# Mutating a minibinder against DNA-binding protein HU

The target is DNA-binding protein HU.

Target sequence: MSKSDLIEKIAEKSNITKSAATEIVNTILASLNEALKNSEDVSLVGFGTFSVQKREERMGRDPKTGSPITIAARNVVKFKPASGLKSLINQSPDSNSSKELS

Starting minibinder: GEEEEIEELENEIDDTEDDIDELAEAGPAELLVKVLNILNKMAKMAAKKPGVSVSSKRRMKNNAKRIIRIIQAQ

Folding the sequences together gives this model.
Amino acid sequence: MSKSDLIEKIAEKSNITKSAATEIVNTILASLNEALKNSEDVSLVGFGTFSVQKREERMGRDPKTGSPITIAARNVVKFKPASGLKSLINQSPDSNSSKELS
Amino acid sequence: GEEEEIEELENEIDDTEDDIDELAEAGPAELLVKVLNILNKMAKMAAKKPGVSVSSKRRMKNNAKRIIRIIQAQ
Repeated sequence: MSKSDLIEKIAEKSNITKSAATEIVNTILASLNEALKNSEDVSLVGFGTFSVQKREERMGRDPKTGSPITIAARNVVKFKPASGLKSLINQSPDSNSSKELS
Repeated sequence: GEEEEIEELENEIDDTEDDIDELAEAGPAELLVKVLNILNKMAKMAAKKPGVSVSSKRRMKNNAKRIIRIIQAQ
């Protein structure tokens, strides 16, 4: 699903113009980017959490020469799915089992 | 100073919470209200974080307000 596909779905579901949906989606993404730039978690309840993790500088070896090299520190974005999303894509059986205990 | 600017931003974020509640009562865009609450909460968290610049805090606050204005213009 592309950004434009998402924009079309939002315009339809919210009964707004495609132009308005485009501006809204761009503004949402700008806020997510700003939060991640500030190393803040972006938590979307029921979906998951985006976070920024710092990878510290470390030593490695050049696979061609075997010589020691320095691998620079950098930031990476990680996504952790919520339990509900994990259940959805794996069809968790536990919610049906709970019904028998009453 | 900077302390007064942050306090003003926090007050504007609280006002934005009221605007979002009004949109929810009017009822046209349930999905967008959920997104607005998330964005405004993110702005609230950024406003309280010492390592975030005032300009970044202001941009996040303004983004939630921008979406509200777009919805109201429909």

Every structure and binding effect described here is predicted by computation, not measured.

## 1. L32→F and I71→T

Binder L32, in helix 2, rests against target S14, while I71, in helix 3, grazes target I24. What happens if one grows aromatic and the other turns polar?

The pair is predicted to be severely damaging, and no reliable bound arrangement emerges. Phenylalanine may crowd the site, or threonine may remove useful hydrophobic surface. The starting design remains the incumbent, the best so far.

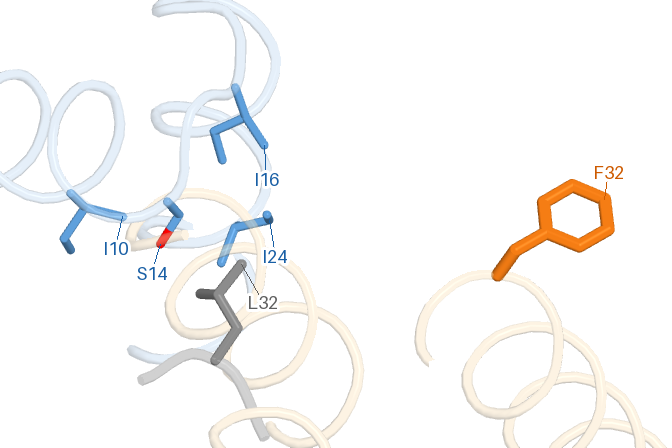
L32→F overlaid on the incumbent's pose near target I10, S14, I16 and I24, with the old side chain gray, the new one orange and target residues blue. These views use one predicted model apiece and draw its polar contacts as dashes; the text goes by what most predictions agree on, which may be fewer bonds.

## 2. G1→S

The binder's first residue makes no lasting contact with HU. Does a serine there matter?

Predicted binding is essentially unchanged. Serine also stays clear of the target, which probably explains the indifference, and G1 is kept.

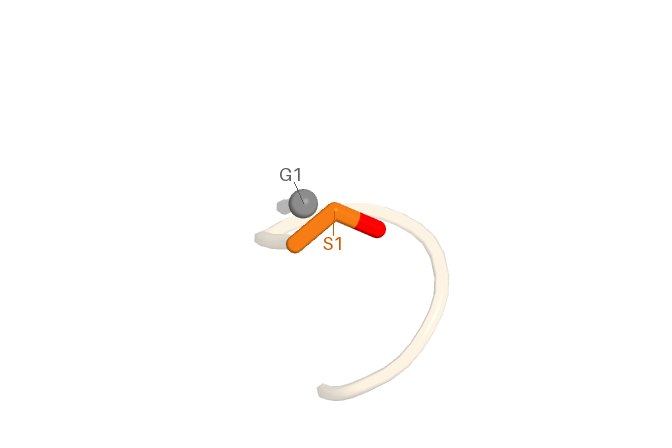
G1→S, with no target residue near enough to draw.

## 3. M60→K and I67→L

In binder helix 3, M60 lies against target E34, and I67 against target I24 and T27. How do a positive charge and a leucine fare?

Predicted binding is far weaker, with no dependable pose, so neither is kept. Lysine could in principle pair with glutamate, but may pack poorly here. Leucine is as large as isoleucine but branches differently, so it too may misfit.

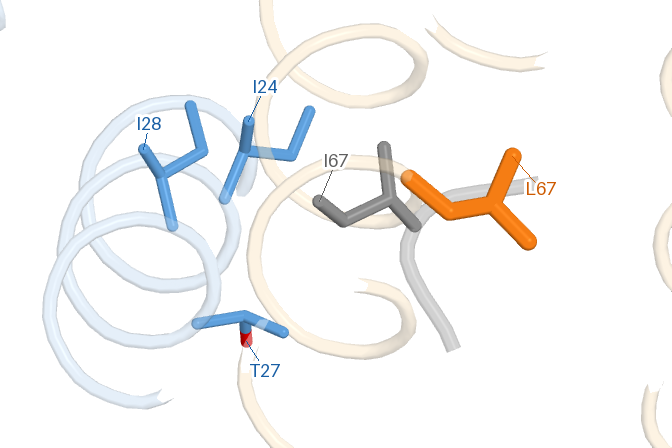
I67→L overlaid on the incumbent's pose, beside target I24, T27 and I28.

## 4. L39→M and I67→P

Binder L39, in helix 2, meets target I28, next to the patch I67 covers. Can methionine and proline stand in for them?

This design is predicted to be highly damaging and finds no convincing placement, so the incumbent stays. Proline lacks the backbone hydrogen-bond donor a helix needs, making it the likelier culprit, though methionine is not tested alone.

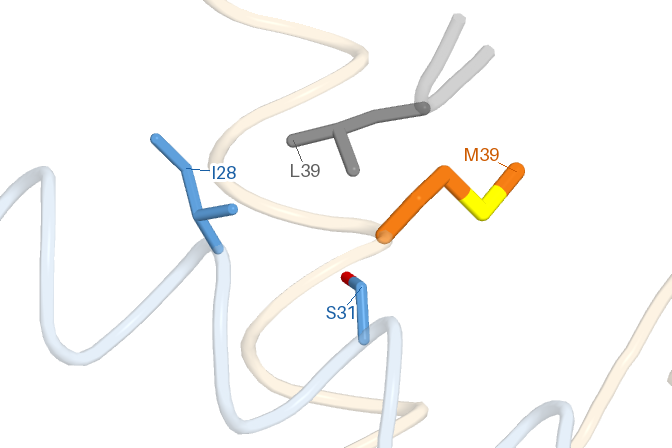
L39→M overlaid on the incumbent's pose, near target I28 and S31.

## 5. M45→K and M60→L

Binder M45, in helix 2, has no regular target partner, and M60 leans on target E34. What do lysine and leucine bring?

Together they are predicted to be advantageous, and this design becomes the incumbent. L60 packs against target S31 as well as E34, and binder R59 adds packing to its salt bridge with E34. K45 brushes acidic target E40 and D41. A snugger fit and complementary charge could each contribute.

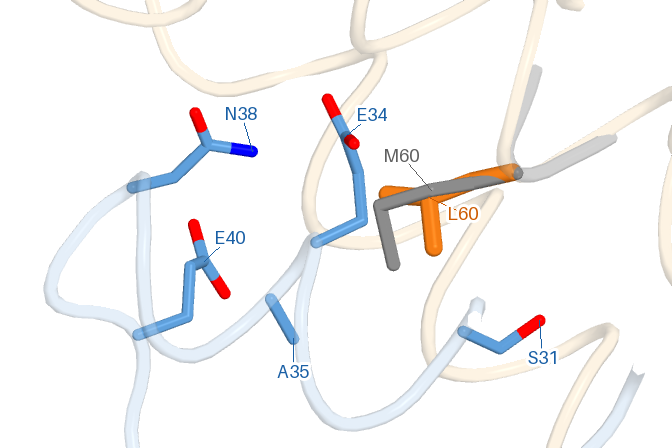
M60→L among target S31, E34, A35, N38 and E40.

## 6. K45→N and Q74→S

Binder K45 skims target E40 and D41. The terminal Q74 lies on target I16 and hydrogen-bonds to the backbone of T17. Will shorter, neutral side chains do?

Predicted binding is weaker, and the incumbent stands. N45 loses touch with HU, S74 only grazes target I16 and A20, and binder R59 no longer packs against target E34. The lost reach, charge and hydrogen bond are all plausible causes.

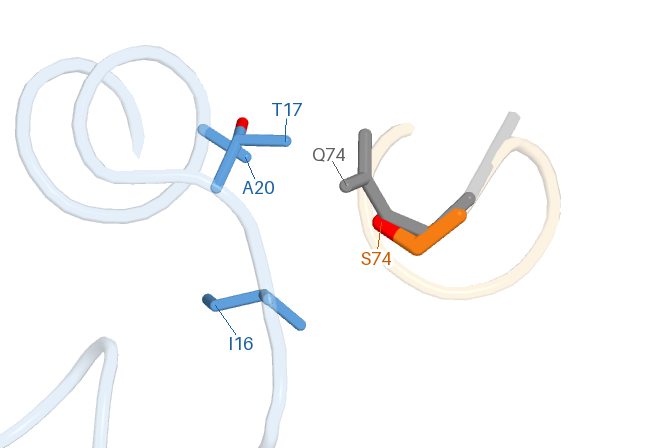
Q74→S near target I16, T17 and A20.

## 7. M42→F and I71→M

Binder M42, in helix 2, nestles against target S31 and L32, while I71 lightly touches target I24. Are other hydrophobic residues interchangeable with them?

The prediction is for much weaker binding, without a trustworthy pose, and both are dropped. A rigid ring may not fit where methionine bends, or I71 may matter more than its light contact suggests.

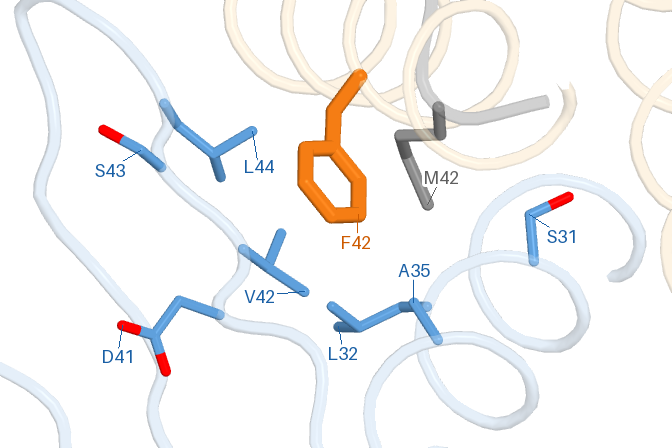
M42→F surrounded by target S31, L32, A35, V42 and L44.

## 8. L31→P and L60→Y

Binder L31, early in helix 2, just reaches target S14, and L60 sits on target S31 and E34. What follows from proline and tyrosine?

The combination is predicted to be damaging and is not kept. Y60 packs against target E34 and A35, hydrogen-bonding to their backbones and to N38. However, P31 makes no contact, and packing is lost between binder L32 and target S14, and between binder S56 and target E34. Either mutation may shift the binder enough to outweigh the new bonds.

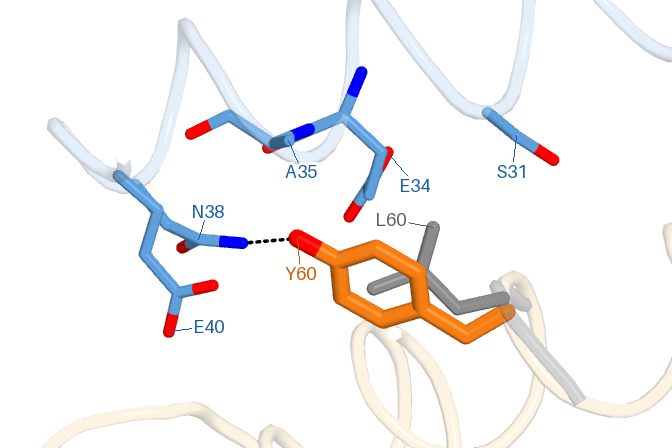
L60→Y beside target S31, E34, A35 and N38.

## 9. L32→V and M42→L

In the incumbent, binder L32 touches target S14 and I24, and M42 touches target S31 and L32. How do shorter hydrophobic side chains perform?

Predicted binding becomes far weaker, no credible pose appears, and the incumbent holds. Valine may fall short, and leucine lacks methionine's flexible reach. With the earlier phenylalanines, this suggests that shape matters at one or both positions.

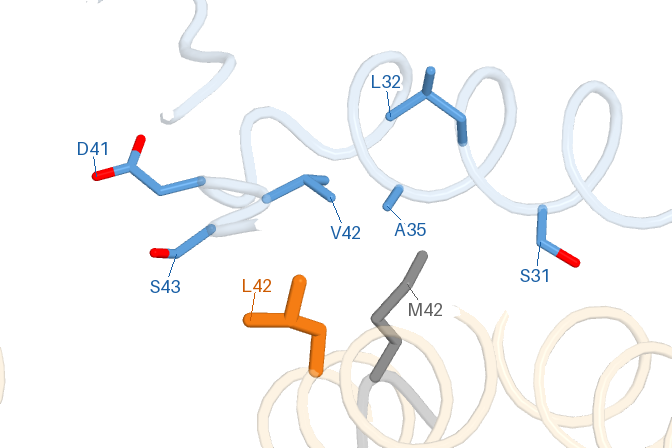
M42→L near target S31, L32, A35 and V42.

## 10. L60→N and I71→E

Binder L60 covers target S31 and E34, and I71 borders target I24. Can both positions turn polar?

The mutations are predicted to be very damaging, leaving the pose uncertain, and are discarded. Asparagine offers less nonpolar surface, while glutamate puts a charge beside a hydrophobic patch. Either could be responsible.

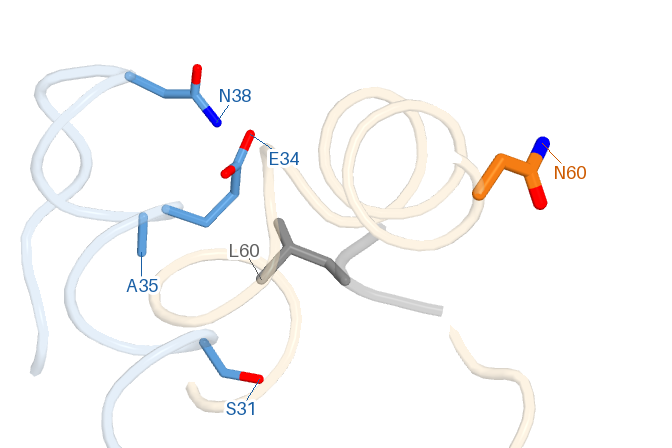
L60→N overlaid on the incumbent's pose, near target S31, E34, A35 and N38.

## 11. E30→P

Binder E30, at the start of helix 2, has no persistent contact with HU. What does proline do here?

Predicted binding is stronger, making this the new incumbent. P30 does not touch the target either, so contacts do not explain the gain. Proline often suits a helix's first turn and may steady this one.

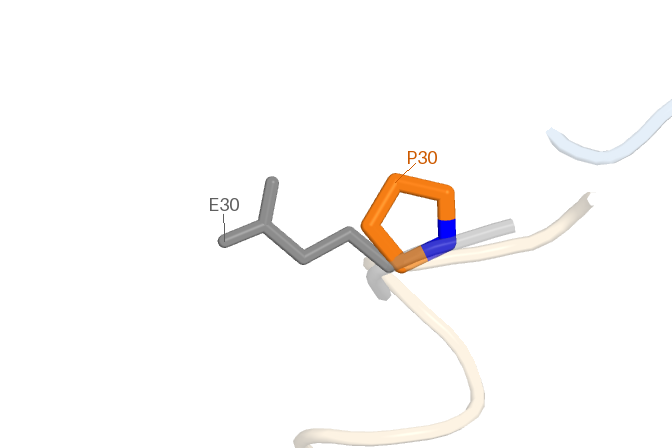
E30→P, with no target residue close enough to show.

## 12. R59→H and I67→L

Binder R59 packs against target E34 and forms a salt bridge with it, while I67 spans target I24 and T27. Can histidine and leucine take over?

Much weaker binding is predicted, so the incumbent remains. H59 keeps the packing but loses the salt bridge, as expected of a shorter, mostly neutral residue. L67 retains target I24 but not T27. Both losses may count.

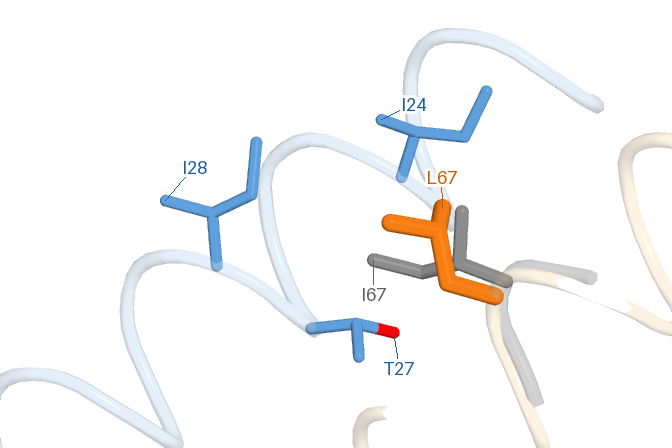
I67→L facing target I24, T27 and I28.

## 13. A29→P and I67→M

Binder A29, in the loop before helix 2, grazes target S14, and I67 still rests on target I24 and T27. How does HU receive proline and methionine?

This pair is predicted to be strongly damaging and is set aside. M67 keeps both partners and adds target I28, but P29 makes no contact. Binder L32 loses target S14 and I24, and binder L39 loses I28. The longer methionine or the stiffer loop may displace helix 2.

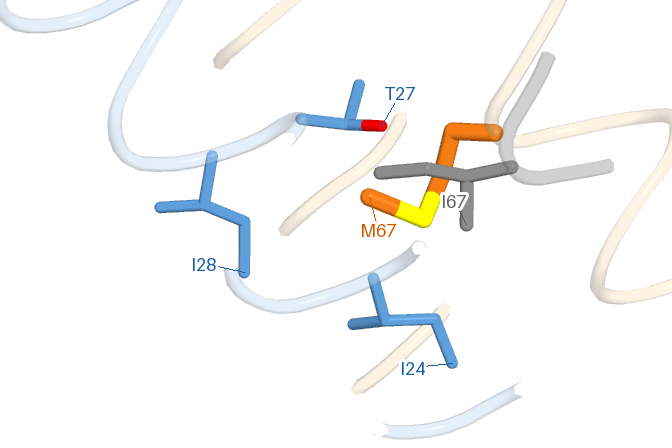
I67→M against target I24, T27 and I28.

## 14. K49→F and I71→Y

Binder K49, in a loop, packs against and pairs its charge with target E40, while I71 skirts target I24. What do two aromatic rings offer?

Predicted binding is far weaker, and the incumbent is retained. Neither ring settles on HU. Binder R66 gains packing on target T27, but binder L32 loses target S14 and I24. The missing salt bridge may hurt, as may another change at position 71.

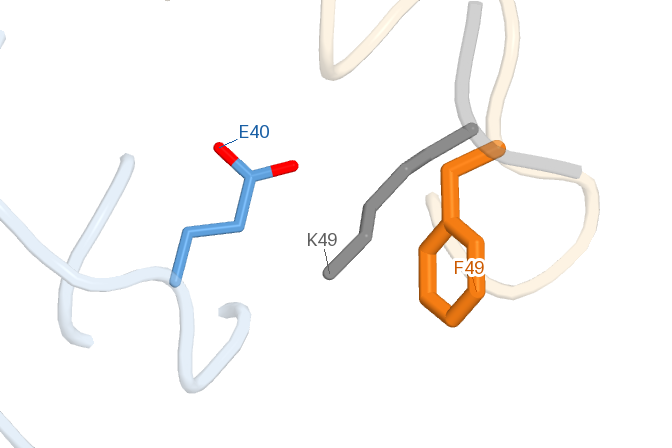
K49→F near target E40.

## 15. L31→N

Binder L31 has only a glancing contact with target S14. Does it need to be hydrophobic?

Asparagine is predicted to be tolerated, with no clear gain, so L31 stays. N31 is out of contact, and packing lapses between binder L32 and target I24, and between binder M42 and target S31. Position 31 seems peripheral, and those contacts appear dispensable here.

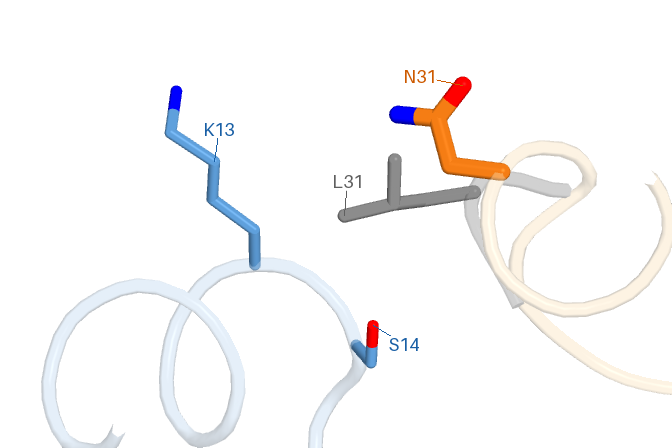
L31→N near target K13 and S14.

## 16. P28→K and N37→Y

Neither binder P28, in the loop before helix 2, nor N37, within that helix, steadily touches HU. What comes of lysine and tyrosine?

The pair is predicted to be advantageous and is carried forward. Both new residues also stay off the target, so contacts give no explanation. Either might act through the binder's own fold.

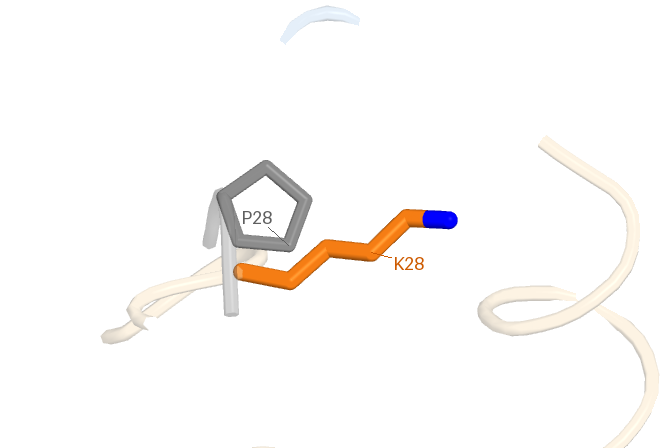
P28→K, with no target residue within drawing range.

## What HU asks of a binder

The best design overall comes from design 16 and carries P28→K, E30→P, N37→Y, M45→K and M60→L. Its modelled interface is confident, and its predicted binding is much stronger than at the start.

Final sequence: GEEEEIEELENEIDDTEDDIDELAEAGKAPLLVKVLYILNKMAKKAAKKPGVSVSSKRRLKNNAKRIIRIIQAQ

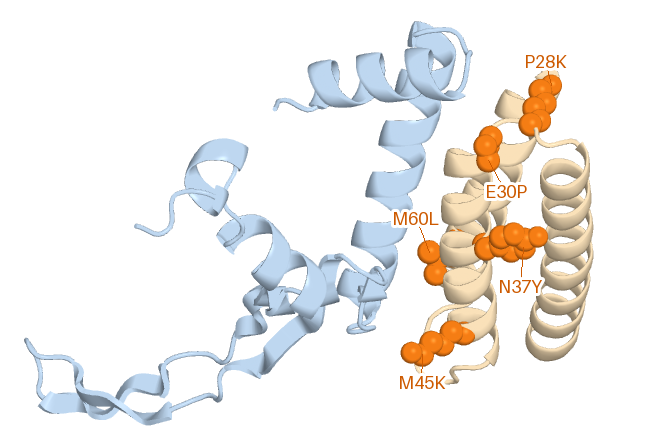
The final complex, with the target pale blue, the binder pale orange and side chains that differ from the start as orange spheres.

The predictions favor closely fitted hydrophobic side chains on two helices. In binder helix 2, L32 covers target S14 and I24, V35 and L39 meet target I28, I38 meets target L44, and M42 meets target L32. In binder helix 3, L60 covers target S31 and E34, I67 covers target I24 and T27, and I70 covers target A20, E23 and I24.

Around this core, they favor long, positive side chains facing HU's glutamates: binder K45 and K49 at target E40, R59 at E34, and R66 at E23. Polar residues supply hydrogen bonds, from binder S56 to target E34 and N38, N63 to S31, and Q74 to the T17 backbone.

The predictions disfavor reshaping binder L32, M42, I67 or I71, making position 60 polar or bulky, and removing the positive charges, though each warning rests on paired mutations. Proline is favored at the start of helix 2, at position 30, but not in the designs placing it at 29, 31 or 67. Added contacts do not ensure stronger predicted binding, and positions that never touch HU can still improve it.